Shaping a minibinder against an IS3 family transposase

The starting design is a 74-residue minibinder that lays two helices against an IS3 family transposase from Lactobacillales, or possibly just one domain of that protein. Every structure and every verdict on binding here is computed, and none has been measured.

Target sequence: MKELDIHSVTVNKWKAASASKTKVEQRPNLLKQDFSTTGLNQKWTADMTYIQTKRNGWCYLSTIMDLHSRRIIGYSFSKKMDTKLIMKTLESAVQNRTVTEGLIIHSDLGTQYTSDKYNKRLNELHIRHSYSRKGCPYDNAPMESFHASLKKECVYPVPVFENYETAAAALFEYVHAFYNRKRIHSSLGYQTPLQVEIATLTSQMAA

Starting binder: MSHHHHHSSASEEALEELAEIVEKFFKRYSKDPSDSLEVLDEGEPYFLGVFEDDPEMQERVRELMEEFREKVLQ

Both binder helices lie along the target's helical surface from Tyr164 to Lys182. The second also reaches the strand carrying Tyr75 and Phe77, and the loop after it meets the target's Lys84 and Lys88. Each mutant is built from the incumbent, the best design so far, and compared with it. Mutated residues always belong to the binder, and the partners they touch belong to the target.

1. Problem: What comes of Val39 to Ala with Glu42 to Met? In the second helix, Val39 rests on Phe172 and His176, while Glu42 forms a salt bridge with Arg71 and a hydrogen bond with His176. Solution: The mutant scores about level with the incumbent, which stays. Ala39 keeps only His176, and Met42 lies against Ile73, Tyr75 and His176. New nonpolar contact may offset the lost polar bonds.

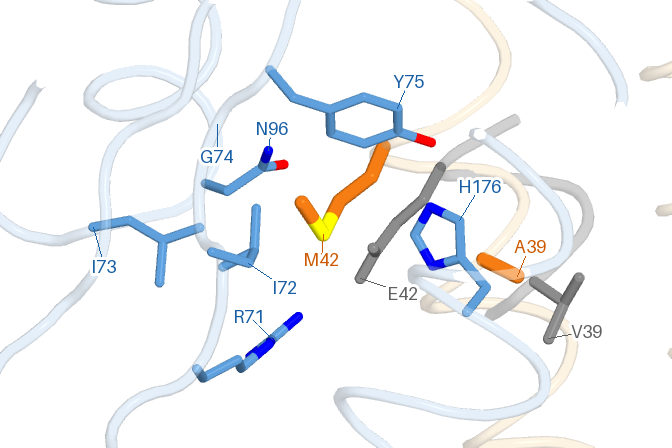
Val39 to Ala and Glu42 to Met near the target's Arg71, Tyr75 and His176, with old side chains gray, new ones orange and target residues blue. Dashes in these pictures mark polar contacts in a single prediction; the text counts only contacts that most of the models share.

2. Problem: How does Lys24 to His with Asp35 to Trp fare? Lys24, in the first helix, pairs with Glu173, and Asp35, in the second, pairs with Arg181. Solution: It is predicted to bind far worse, and no reliable pose emerges. Both mutations remove a charge that complements the target, a plausible cost, though their shares cannot be separated.

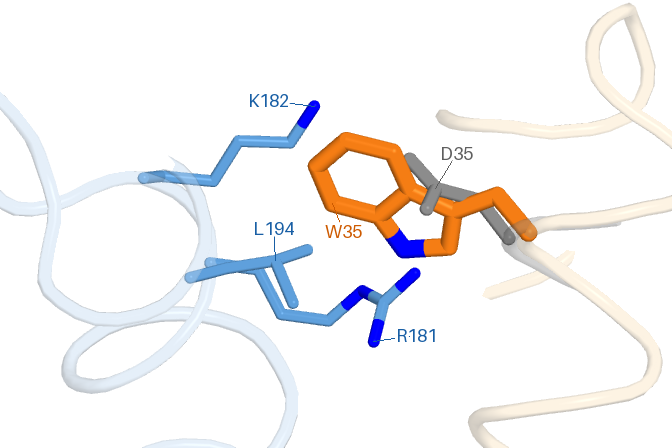
Asp35 to Trp, overlaid on the incumbent's pose near the target's Arg181 and Lys182.

3. Problem: What does Tyr46 to His do alone? From the second helix, Tyr46 touches Tyr75, Ser76, Phe77, Ala168 and Phe172, and hydrogen-bonds to the backbone of Ala168. Solution: The mutant scores far below the incumbent and cannot be placed with confidence. Histidine is shorter and more polar, so it probably neither fills this largely nonpolar pocket nor reaches that backbone.

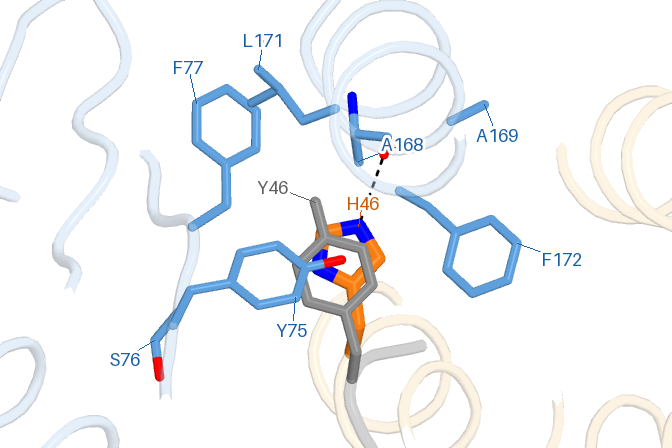
Tyr46 to His among the target's Tyr75, Phe77, Ala168 and Phe172.

4. Problem: What about Glu38 to His with Phe51 to Asp? In the second helix, Glu38 forms a salt bridge with Arg181, and Phe51 leans on Glu165. Solution: This pair badly underperforms in silico, leaving the binding geometry uncertain. Asp51 would put one acid beside another, and His38 gives up a charge pair; either could be responsible.

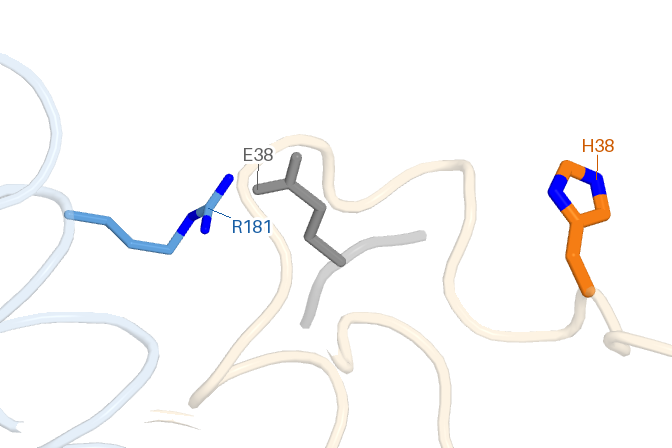
Glu38 to His, superimposed on the incumbent's pose beside the target's Arg181.

5. Problem: How do Val39 to Ile and Val50 to Met compare? Val39 touches Phe172 and His176, and Val50, late in the second helix, touches Tyr164 and Ala168. Solution: Predicted binding is worse. Ile39 trades His176 for Arg181 and Met50 adds Glu165, but the binder's Lys24, Phe47 and Phe51 each lose a contact. The added bulk may nudge the helices out of place.

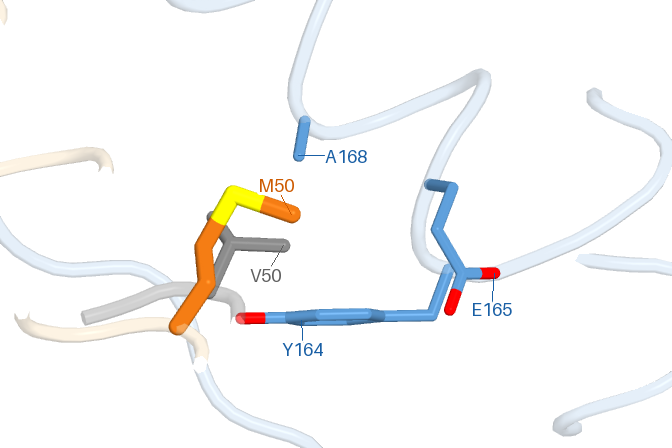
Val50 to Met beside the target's Tyr164, Glu165 and Ala168.

6. Problem: What follows from Arg28 to Asn with Tyr46 to Met? Arg28, in the first helix, pairs with Glu173, while Tyr46 sits between the target's strand and helix. Solution: The mutant falls far below the incumbent's score, with no trustworthy pose. Methionine lacks tyrosine's ring and hydroxyl, which fits mutant 3, but the lost arginine charge may also count.

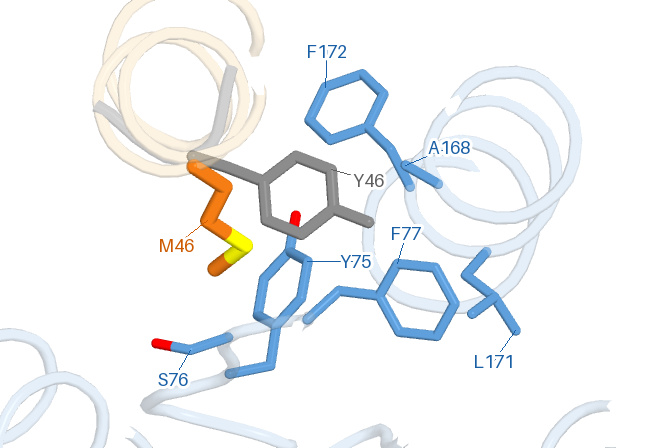
Tyr46 to Met, overlaid on the incumbent's pose near the target's Tyr75, Phe77 and Phe172.

7. Problem: And Tyr46 to Ile by itself? This puts a branched, nonpolar side chain where tyrosine reaches Phe77 and the Ala168 backbone. Solution: The mutant is predicted to bind much worse. Ile46 touches Tyr75, Phe172 and His176, but loses Ser76, Phe77 and Ala168, hydrogen bond included. The binder's Val50 also leaves Ala168. Hydrophobicity alone seems insufficient without tyrosine's reach.

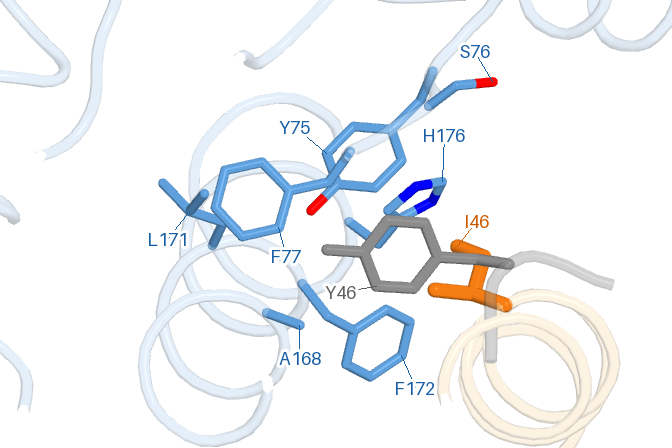
Tyr46 to Ile among the target's Tyr75, Phe77, Ala168, Phe172 and His176.

8. Problem: What is the effect of Gly49 to Arg with Glu52 to Ser? Gly49, in the second helix, only grazes Lys88 and Tyr164. Glu52, in the following loop, forms salt bridges with Lys84 and Lys88. Solution: The score drops far below the incumbent's, and the prediction settles on no convincing pose. Adding a positive charge and removing a negative one probably suits these lysines poorly.

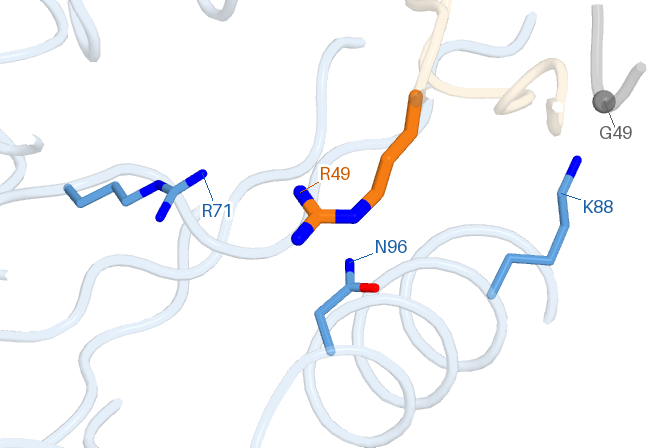
Gly49 to Arg, placed on the incumbent's pose near the target's Lys88.

9. Problem: What happens with Val39 to Phe and Val50 to Ala? Val39 contacts Phe172 and His176; Val50 contacts Tyr164 and Ala168. Solution: The combination underperforms in silico. Phe39 extends to Ala177 and Arg181 and makes a backbone hydrogen bond with His176. However, Ala50 loses Ala168, and the binder's Glu42 loses its hydrogen bond to His176. Such losses may outweigh the ring's new contacts, but neither mutation is isolated.

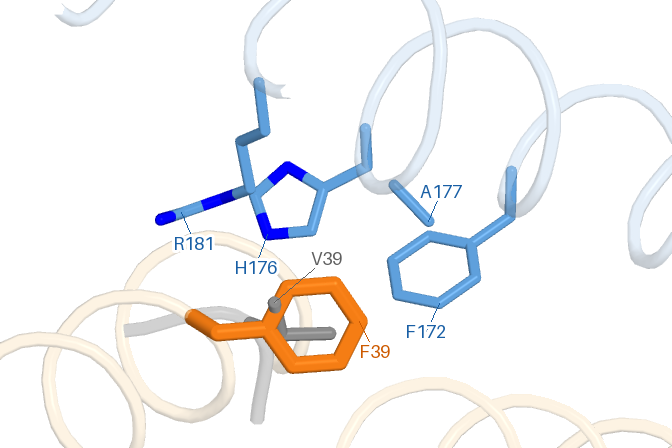
Val39 to Phe against the target's Phe172, His176, Ala177 and Arg181.

10. Problem: How does Glu38 to Pro turn out? The glutamate reaches from the second helix to pair with Arg181. Solution: The mutant scores below the incumbent. Pro38 merely brushes His176 and Arg181, though the binder's Asp35 gains a backbone hydrogen bond to Arg181. Mutant 1 lost the same salt bridge without a net penalty, so proline's tendency to distort helices may contribute.

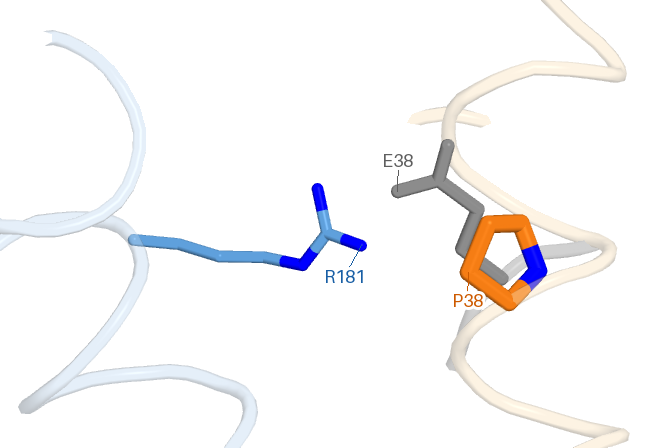
Glu38 to Pro next to the target's Arg181.

11. Problem: Where do Phe47 to Tyr and Phe51 to Met leave the design? In the second helix, Phe47 lies against Ala169 and Phe172, and Phe51 against Glu165. Solution: Predicted binding is far worse, and the binder's placement is unresolved. A hydroxyl may fit poorly on this nonpolar patch, or the ring at 51 may be missed.

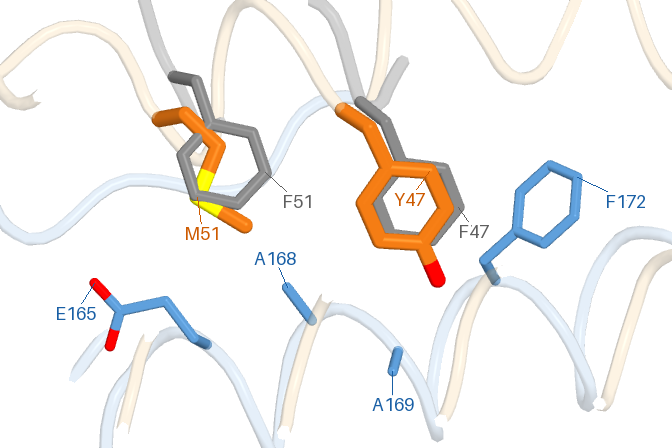
Phe47 to Tyr and Phe51 to Met near the target's Glu165, Ala169 and Phe172.

12. Problem: What does Ala14 to Gly change? The alanine's methyl group, in the first helix, touches Glu165. Solution: The mutant outperforms the incumbent in silico and replaces it. Gly14 has no consistent target contact. Meanwhile, the binder's Glu42 leaves Arg71, hydrogen-bonds to Tyr75 and settles against Tyr75 and Phe172. Removing the methyl may let the binder reseat, though the contacts offer no clear explanation.

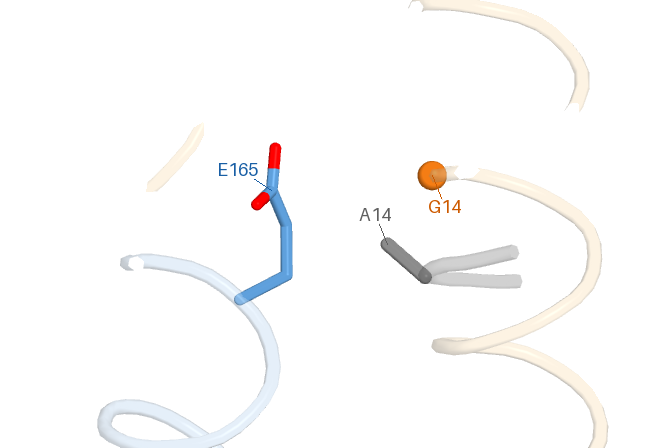
Ala14 to Gly opposite the target's Glu165.

13. Problem: With Gly14 in place, what do Glu17 to Met and Pro33 to Lys do? Glu17, in the first helix, hydrogen-bonds to Thr166. Pro33, at the start of the second, makes no regular target contact. Solution: Predicted binding is essentially unchanged, and the incumbent stays. Met17 rests on Ala169, while Lys33 finds no lasting partner. Nonpolar contact may compensate for the hydrogen bond.

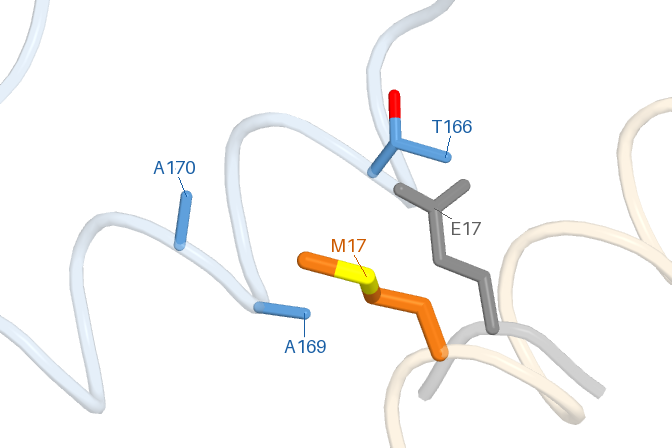
Glu17 to Met near the target's Thr166 and Ala169, with the earlier binder overlaid on the new pose.

14. Problem: How about Phe25 to Met with Glu42 to Gln? Phe25, in the first helix, covers Phe172, Glu173 and Ala177. Glu42 hydrogen-bonds to Tyr75 and His176 and touches Phe172. Solution: This mutant is predicted to bind worse. Met25 keeps the same partners, but Gln42 retains only His176. The lost contacts at 42 could explain it, as could a poorer fit without the ring at 25.

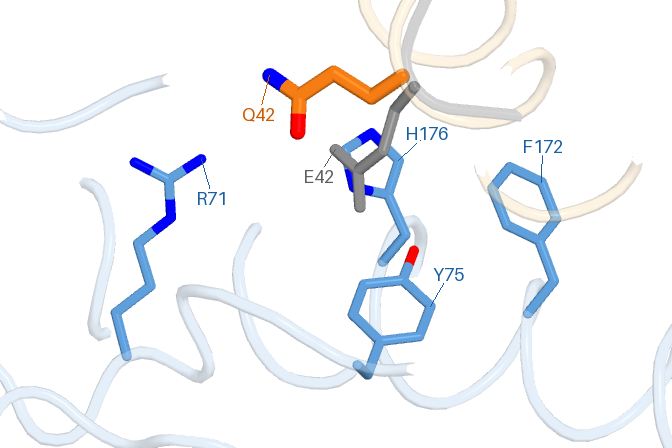
Glu42 to Gln near the target's Arg71, Tyr75, Phe172 and His176.

15. Problem: What happens when Val39 to Phe is paired with Gly49 to Asp? Val39 sits on Phe172 and His176, and Gly49 scarcely meets Lys88. Solution: The pair scores above the incumbent and takes its place. Phe39 adds Ala177 and Arg181, Asp49 forms a salt bridge with Lys88, and the binder's Leu18 and Ile21 reach Phe172. Fuller packing and the new charge pair plausibly outweigh polar bonds lost by the binder's Glu17, Glu38 and Glu42. Unlike mutant 9, this one keeps Val50 and carries Gly14 and Asp49, so Phe39 cannot take sole credit.

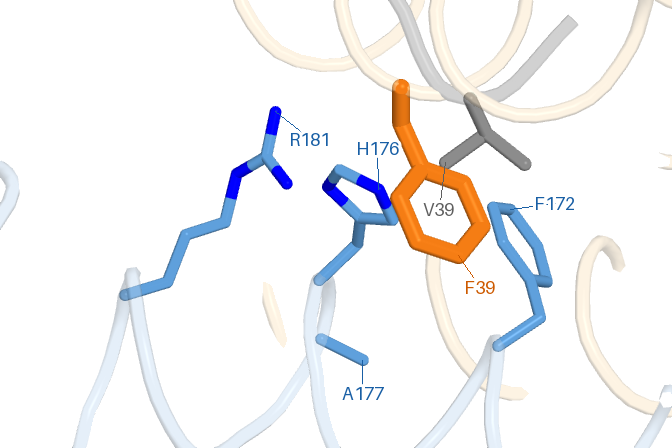
Val39 to Phe among the target's Phe172, His176, Ala177 and Arg181.

16. Problem: On this background, what results from Phe25 to Asp with Tyr46 to Leu? Phe25 now touches Ala177 and Arg181, and Tyr46 still spans Tyr75, Phe77, Ala168 and Phe172. Solution: The mutant heavily underperforms in silico. Asp25 makes no stable target contact, and Leu46, like isoleucine before it, misses Phe77 and Ala168. Both losses probably matter, in unknown proportion.

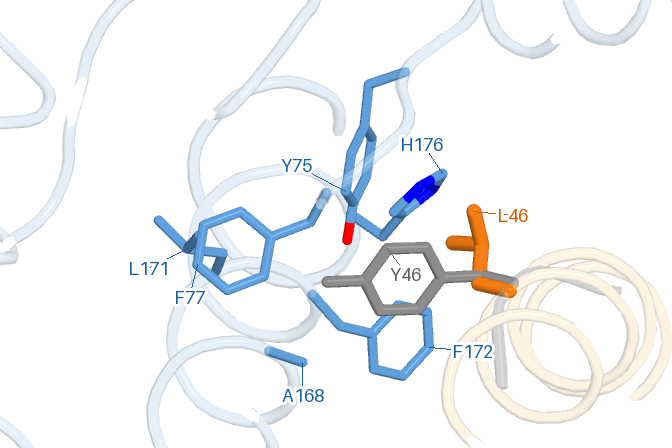
Tyr46 to Leu near the target's Tyr75, Phe77, Ala168 and Phe172.

17. Problem: What does Phe47 to Val do alone? The ring lies across Ala169 and Phe172. Solution: The mutant scores below the incumbent. Val47 keeps only Phe172, and although the binder's Leu18 picks up Ala169, its Glu42 lets go of His176. Valine is probably too small to cover this patch.

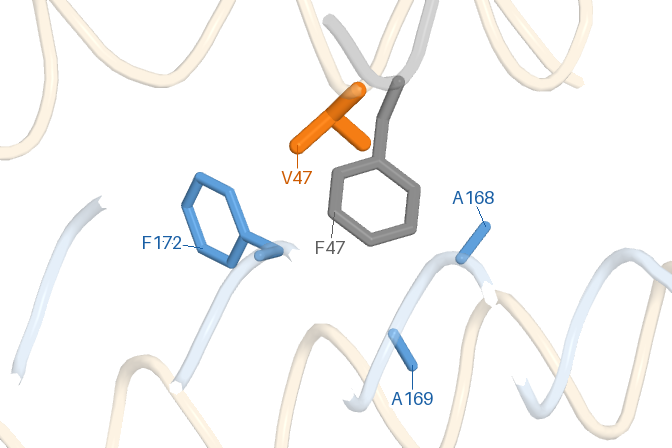
Phe47 to Val beside the target's Ala168, Ala169 and Phe172.

18. Problem: How do Lys24 to Arg and Lys31 to Gly fare? Lys24 pairs with Glu173, while Lys31, in the loop between the helices, has no steady partner. Solution: The mutant is predicted to bind better and becomes the incumbent. Arg24 keeps the salt bridge and Gly31 stays clear of the target, so the contacts do not explain the gain. Arginine might pair more favorably, or glycine might ease the turn.

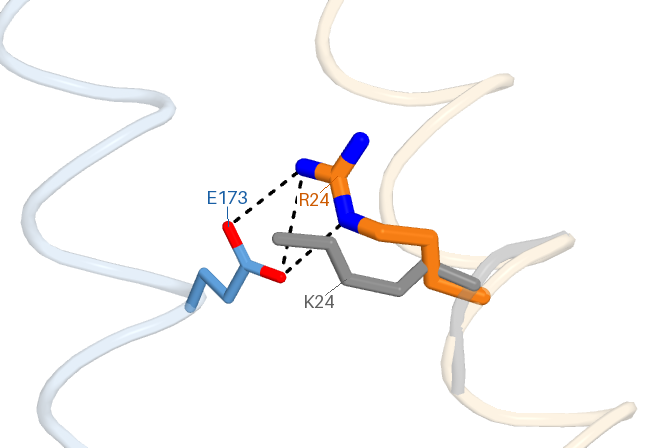
Lys24 to Arg facing the target's Glu173.

Mutant 18 is the best design overall, carrying Ala14 to Gly, Lys24 to Arg, Lys31 to Gly, Val39 to Phe and Gly49 to Asp. It scores far above the start, and its interface is predicted with confidence.

Final binder: MSHHHHHSSASEEGLEELAEIVERFFKRYSGDPSDSLEFLDEGEPYFLDVFEDDPEMQERVRELMEEFREKVLQ

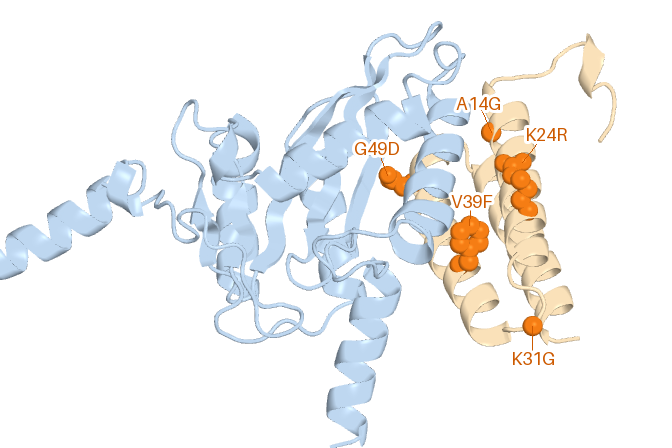
The final complex, with the target pale blue, the binder pale orange and side chains that differ from the start shown as orange spheres.

So what does this target want? The predictions favor a nonpolar core around its Phe172. The clearest preference is for tyrosine at binder position 46, reaching Phe77 and the Ala168 backbone, followed by phenylalanine at 47. The binder's Leu18, Ile21, Phe25, Phe39 and Val50 complete that core in the best model, although the evidence at 25, 39 and 50 comes only from paired mutations. At 14, glycine is favored over alanine.

Around the core, the favored design complements the target's charges. Its Arg24 faces Glu173; Asp35, Glu38 and Glu42 serve Arg181 and Arg71; and Asp49 and Glu52 meet the Lys84 and Lys88 patch. The predictions argue against shorter or nonaromatic residues at 46, valine at 47 and proline at 38. More tentatively, they discourage acids at 25 or 51 and positive charge facing the target's lysines.